Designing a nanobody against a Sphingomonas TNase-like protein

The target was a TNase-like domain-containing protein from an unclassified Sphingomonas.

Target sequence: MATAAGVASAASTAAAAASALSGGKAVSARFTICGHAKRIDCMVDGDTFWMAGTKIRIADIDTPETHPPRCASEARAGKAATLEMQALLNAGPFTLVPIKRDVDRYGRKLRIVERDGKSLGEALVRTGLARRYGGGKRAPWCRTGWF

Starting nanobody, numbered sequentially: QVQLVESGGGLVQAGGSLRLSCAASGLTLSDYYMAWFRRAPGKEREFVAAINGLTGVTYYADSVKGRFTISRDHAKNTVSLQMNSLRPEDTAVYYCAAKKVGSVYLYDSPEGYNYWGQGTRVTVSA

The two are predicted to dock like this:
Amino acid sequence: MATAAGVASAASTAAAAASALSGGKAVSARFTICGHAKRIDCMVDGDTFWMAGTKIRIADIDTPETHPPRCASEARAGKAATLEMQALLNAGPFTLVPIKRDVDRYGRKLRIVERDGKSLGEALVRTGLARRYGGGKRAPWCRTGWF
Amino acid sequence: QVQLVESGGGLVQAGGSLRLSCAASGLTLSDYYMAWFRRAPGKEREFVAAINGLTGVTYYADSVKGRFTISRDHAKNTVSLQMNSLRPEDTAVYYCAAKKVGSVYLYDSPEGYNYWGQGTRVTVSA
């Protein structure tokens, strides 16, 4: 018997709409690493990704910069953060939770990404590849002698 | 008490394969990066491979990419290193290590690893 799974009748349009909407509704996608093609569902770095053609900044964390990194240790940490967040997002559905400010000065949607009421950004902080961020100046990621 | 016990080392000809295993006790894999490091005679310990037990993301030294595969088994609480296309320069003592996730040290920094096994010797003959 063909169930809704075989047709996926609302999935593509509803997923795009849901990713642009507030939290509460679970969304999912298969995220790649962003390349040269049109960016639909892909990771820019550990705290920035595209979903359904919308650029999203994960508001509660900061990760090492990858384009360009400022040093070798930042490059390695930034690549790791990108891969780890990709894995977290690809592991299943999540919600995009709005914060007071909807869009930053660069036009990125500001969201906290949650699964089962828990921040995936905080999960990345627990790996040591992200730092909690609440606004203000970002601490540098380049360290000597330890990375 | 955390213990890491390596096995699977031995003598193998160049081009051959070995599978190392690391049995972990006293820890939950999802709380740790698990890694393999190696030390050749007269050399410093060098990073080989790591896996984040929480996310399953793997990391490899450039010298072993495409030849070695790290994996984990939550049910057995083990980490394995499949080593293919072995070369004489892979000859070393291989150590399993565990680093608590959330450490400021990156996955390839031996200074960040809290627990170490005794090591298992791998010899690759020409």

Every structure and binding outcome here was predicted, and nothing was measured.

1. Y33→S/T55→I gave a large predicted loss. In the starting design, binder Y33 (CDR1) and T55 (CDR2) both hydrogen-bonded to target E84, and T55 also lay against target L88. The mutant could not be placed reliably. Serine is much shorter than tyrosine and isoleucine has no hydroxyl, so the carboxylate may have lost partners. The starting design remained the parent.

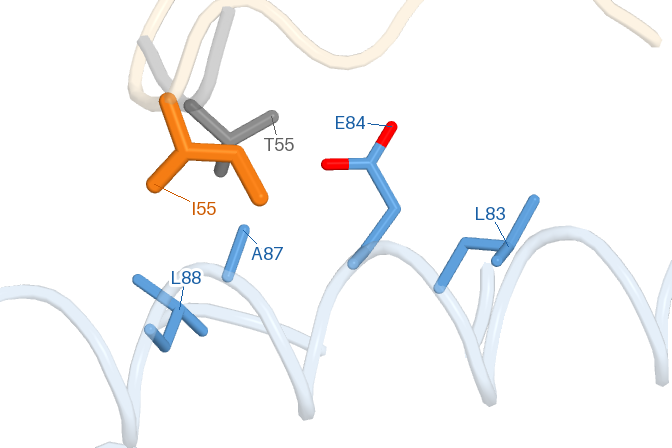
T55→I overlaid on the parent's pose, with the old side chain gray, the new one orange, and target L83, E84, A87 and L88 blue. In every panel, a dashed line is a polar contact in that particular model; the description keeps to bonds found in a majority of the models.

2. With Y33→F/S109→R, the modelled interface improved. Binder F33 gave up the hydrogen bond to target E84 and rested on target T127. In CDR3, S109 had only grazed target W146 and F147, whereas the longer arginine lay against F147 and hydrogen-bonded to its backbone. That reach plausibly helped, though the changes were not separated. This mutant became the parent.

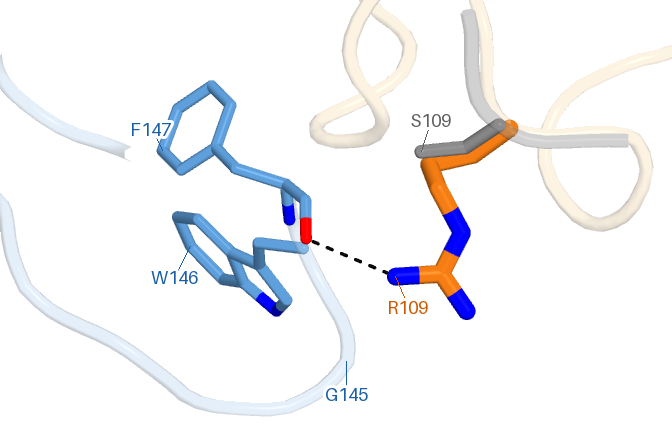
S109→R beside target G145, W146 and F147.

3. F33→Y/V104→R brought a predicted gain. The restored tyrosine only brushed target E84 and L129. In CDR3, R104 kept valine's contact with target W146 and added a hydrogen bond to the G145 backbone, which a valine side chain cannot make. Binder G102 and Y105 also formed backbone-to-backbone bonds with target T127 and W146, respectively, suggesting a better-seated loop despite some lost packing. Both changes were carried forward.

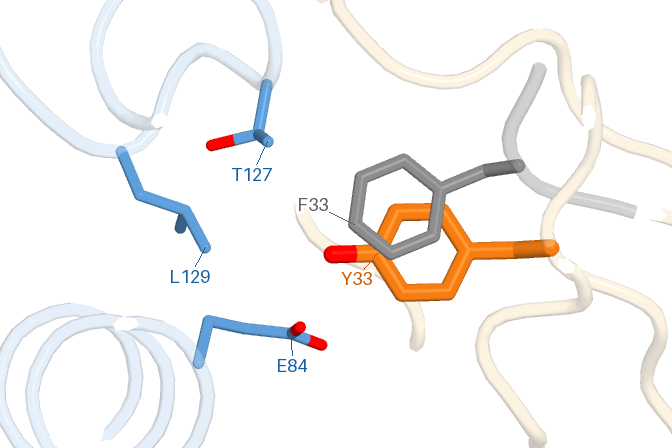
F33→Y near target E84, T127 and L129.

4. After Y59→I/Y107→W, the modelled interface deteriorated sharply. Binder Y59 in CDR2 had rested on target A80 and hydrogen-bonded to E84, while binder Y107 in CDR3 scarcely reached A80. No dependable pose emerged. Losing the ring and hydroxyl at 59 is a likely cause, although the bulkier tryptophan may have contributed.

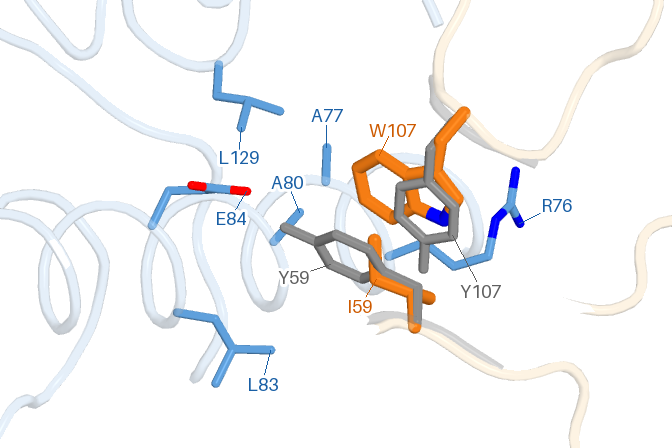
Y59→I/Y107→W overlaid on the parent's pose, near target R76, A80 and E84.

5. V101→L/R104→W produced a predicted loss. In CDR3, L101 sat against target T127 just as valine had. W104 lay against target R143, giving up arginine's contacts with target G145 and W146, and binder Y105 lost its backbone bond to W146. Extra packing elsewhere apparently did not compensate.

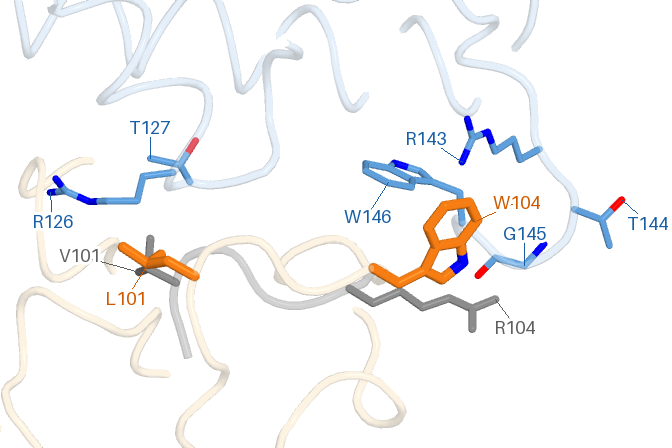
V101→L/R104→W with target T127, R143, G145 and W146.

6. For Y59→L/L106→Y, the predicted loss was large. In the parent, L106 of CDR3 nestled against target R76, A77 and F147. The mutant docked differently: Y106 met target A123 and T127, hydrogen-bonding to the A123 backbone, and binder position 59 left target A80 and E84 for R126. The new contacts thus replaced the old ones instead of adding to them.

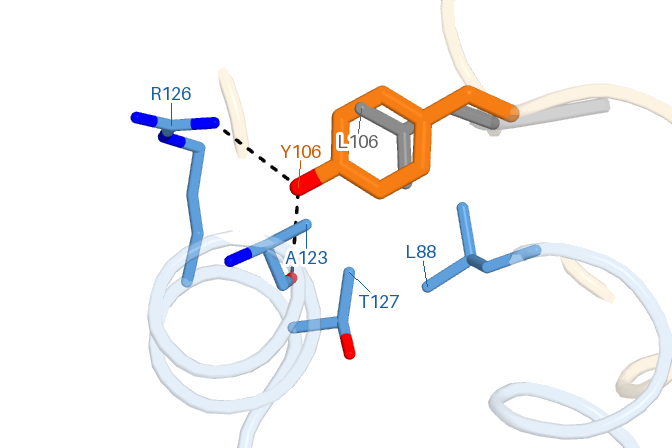
L106→Y near target L88, A123, R126 and T127, with the parent overlaid on the mutant's pose.

7. The modelled interface deteriorated with S103→L/R104→T. Position 103 in CDR3 stayed at the fringe of the site. T104 only skimmed target G145 and W146, probably being too short to stand in for arginine despite its hydroxyl. Binder G102 also lost its bond to target T127, and binder L106 its contact with target F147.

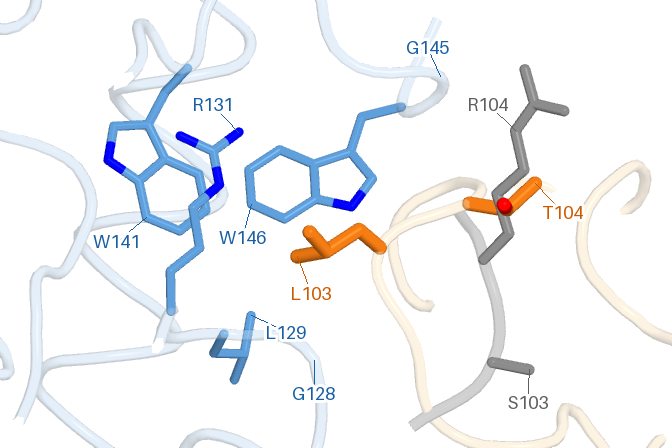
S103→L/R104→T near target G128, G145 and W146.

8. V57→I/R104→L led to a large predicted loss. Binder V57 in CDR2 had fitted against target L83 and E84. Isoleucine might crowd that spot, and leucine cannot supply R104's hydrogen bond to target G145, but the mutant's placement was too uncertain to check either idea.

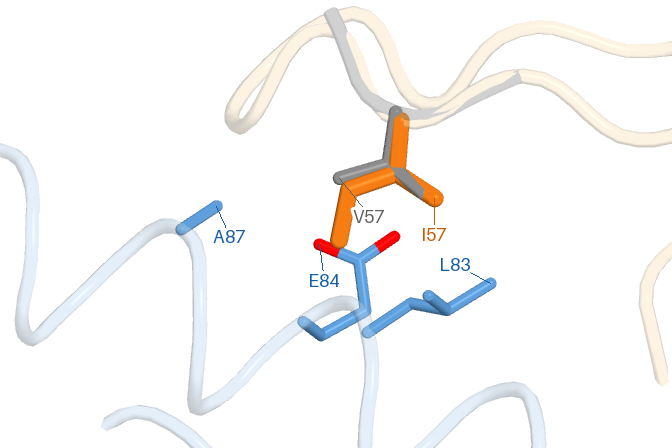
V57→I overlaid on the parent's pose, beside target L83, E84 and A87.

9. R104→Y/Y105→D made the modelled interface deteriorate severely. These CDR3 neighbours had held the backbone of target G145 and W146, and the mutant found no convincing position. Removing arginine while putting a negative charge beside the target's aromatic tail may have unsettled that pairing.

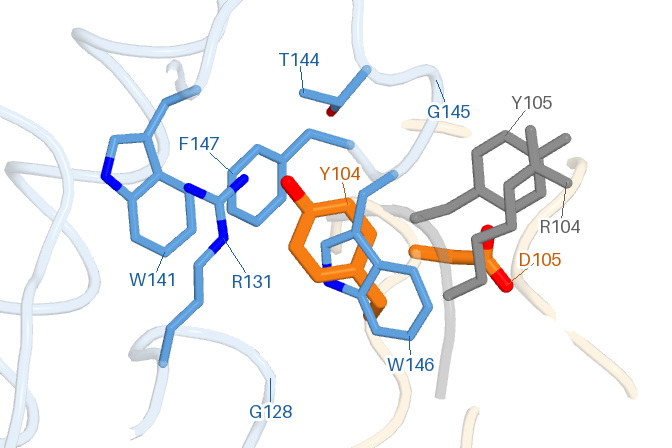
R104→Y/Y105→D overlaid on the parent's pose, near target G145, W146 and F147.

10. A predicted loss followed S103→I/Y105→W. Binder position 103 went from brushing target W146 to having no lasting contact. W105 leaned on target F147 but lacked tyrosine's backbone bond to target W146. A side chain can influence where its own backbone lies, and the larger ring may have shifted it.

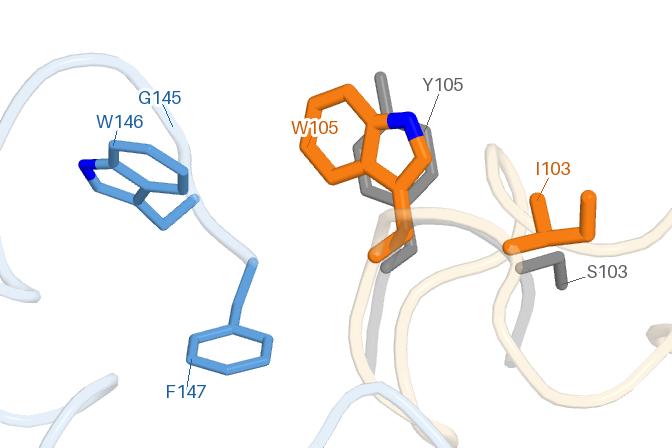
S103→I/Y105→W beside target G145, W146 and F147.

11. L106→H/R109→G resulted in a large predicted loss. H106 hydrogen-bonded to target R76 and still met F147, but no longer A77. G109 had no side chain to reach the target's F147 backbone. Binder G102 and R104 lost their hydrogen bonds too, so the new polar contact came with what looked like a general loosening of CDR3.

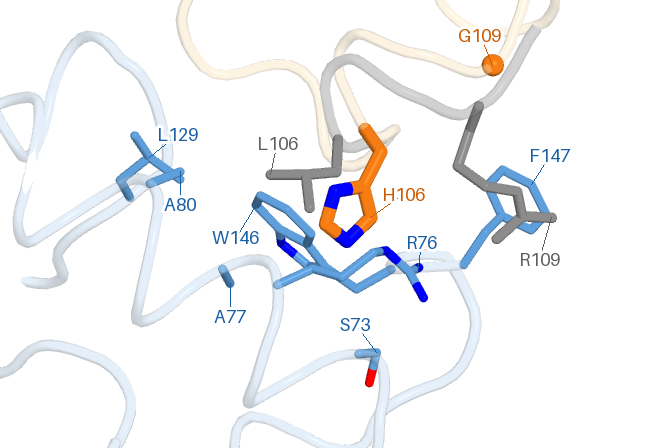
L106→H/R109→G with target R76, A77, W146 and F147.

12. With T55→R/V101→Y, the modelled interface deteriorated greatly. Binder T55 had hydrogen-bonded to target E84, and binder V101 had rested on target T127. Arginine near glutamate sounds attractive, but both replacements are much larger and may not have fitted. Without a trustworthy pose, the cause stayed open.

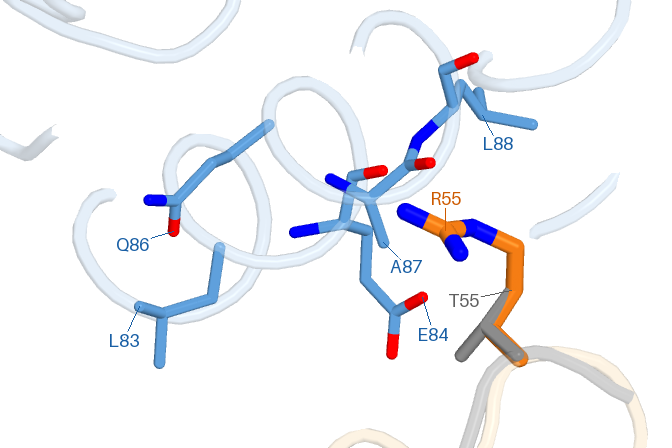
T55→R overlaid on the parent's pose, near target E84, A87 and L88.

13. S103→L/L106→I came with a large predicted loss. Binder L103 merely grazed target G128. I106 kept target A77 and F147 but exchanged R76 for L129. Meanwhile, binder G102 lost its bond to target T127, and binder R104 its packing against target W146. Isoleucine branches closer to the backbone than leucine, so shape may matter here beyond hydrophobicity.

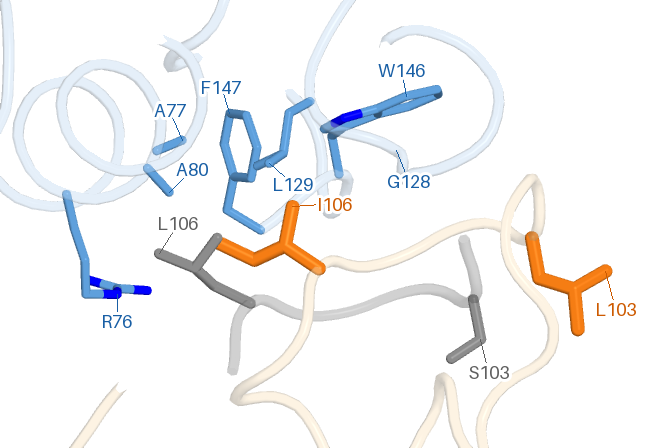
S103→L/L106→I among target R76, A77, G128, L129 and F147.

14. The modelled interface deteriorated steeply with R104→W/Y105→G. This time W104 lay against target G145 and W146, though again without arginine's hydrogen bond. G105 hardly met target W146 and lost the backbone bond there. Glycine's flexibility may have left this stretch less able to hold its shape.

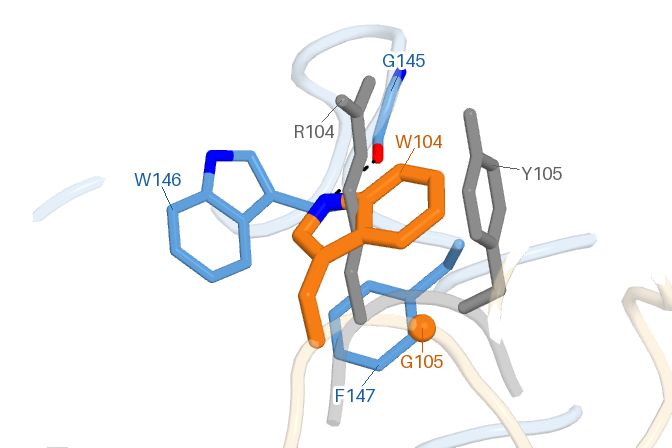
R104→W/Y105→G beside target G145, W146 and F147.

15. G102→R/L106→G gave a predicted loss. In CDR3, R102 only skimmed target V125 through G128, without glycine's backbone bond to T127, and G106 gave up leucine's packing. Binder R104 and Y105 shifted from target G145 and W146 to F147, suggesting that the loop had slipped along the tail.

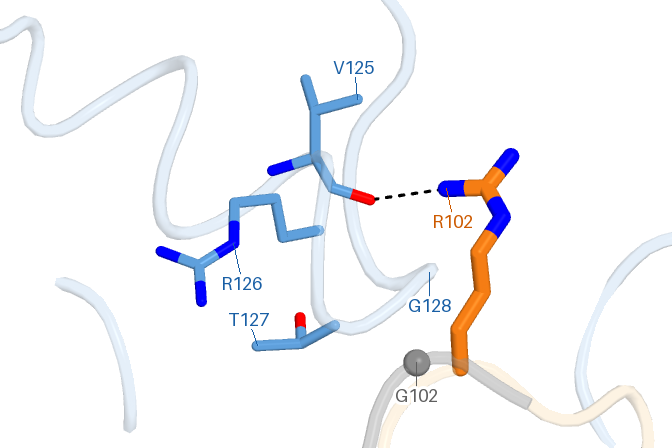
G102→R beside target V125, R126, T127 and G128.

16. With L54→A/Y105→F, the modelled interface improved. Binder position 54 in CDR2 had no persistent target contact before or after, and F105 kept the backbone bond to target W146. The tyrosine hydroxyl therefore looked dispensable, but the contacts did not explain the gain or show which change produced it. Both were kept.

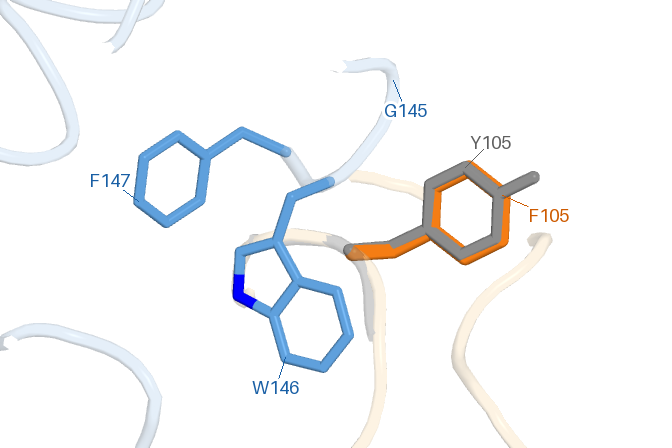
Y105→F beside target G145, W146 and F147.

Mutant 16 was the best design overall. It carried L54→A/V104→R/Y105→F/S109→R and showed a large predicted gain over the start, with a confidently modelled interface.

Final sequence: QVQLVESGGGLVQAGGSLRLSCAASGLTLSDYYMAWFRRAPGKEREFVAAINGATGVTYYADSVKGRFTISRDHAKNTVSLQMNSLRPEDTAVYYCAAKKVGSRFLYDRPEGYNYWGQGTRVTVSA

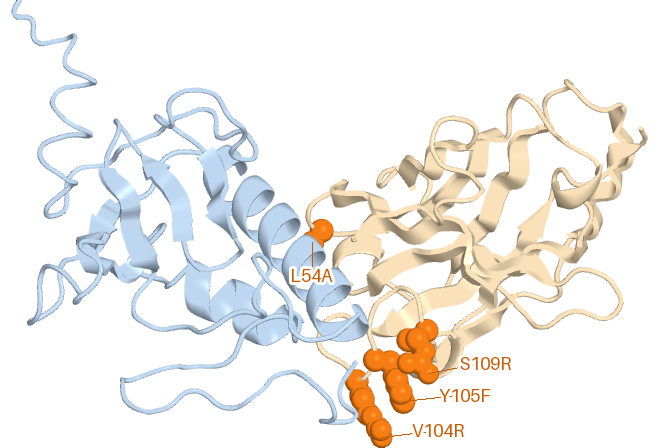
The final complex, with the target pale blue, the binder pale orange and side chains that differ from the start as orange spheres.

The predictions favor a binder that holds both the target's helical face and its nearby loops. On the helix, target E84 takes hydrogen bonds from neutral donors in CDR2 (N52, T55 and Y59), with the binder's compact V57 against target L83. Binder D108 supplies a salt bridge to target R76, and a leucine at binder 106 links target R76 and A77 with F147.

On the loops, the predictions favor hydrogen bonds to the target's backbone. Arginines at binder 104 and 109 reach target G145 and F147, phenylalanine or tyrosine at 105 keeps the main chain paired with target W146, and small binder residues V101 and G102 sit at target T127.

The models argue against replacing R104 or L106, removing the hydroxyls at binder 55 and 59, or adding bulk at the expense of backbone hydrogen bonds. Since the changes came in pairs, these preferences are inferences, best supported at 104 and 106, where several different replacements all accompanied predicted losses.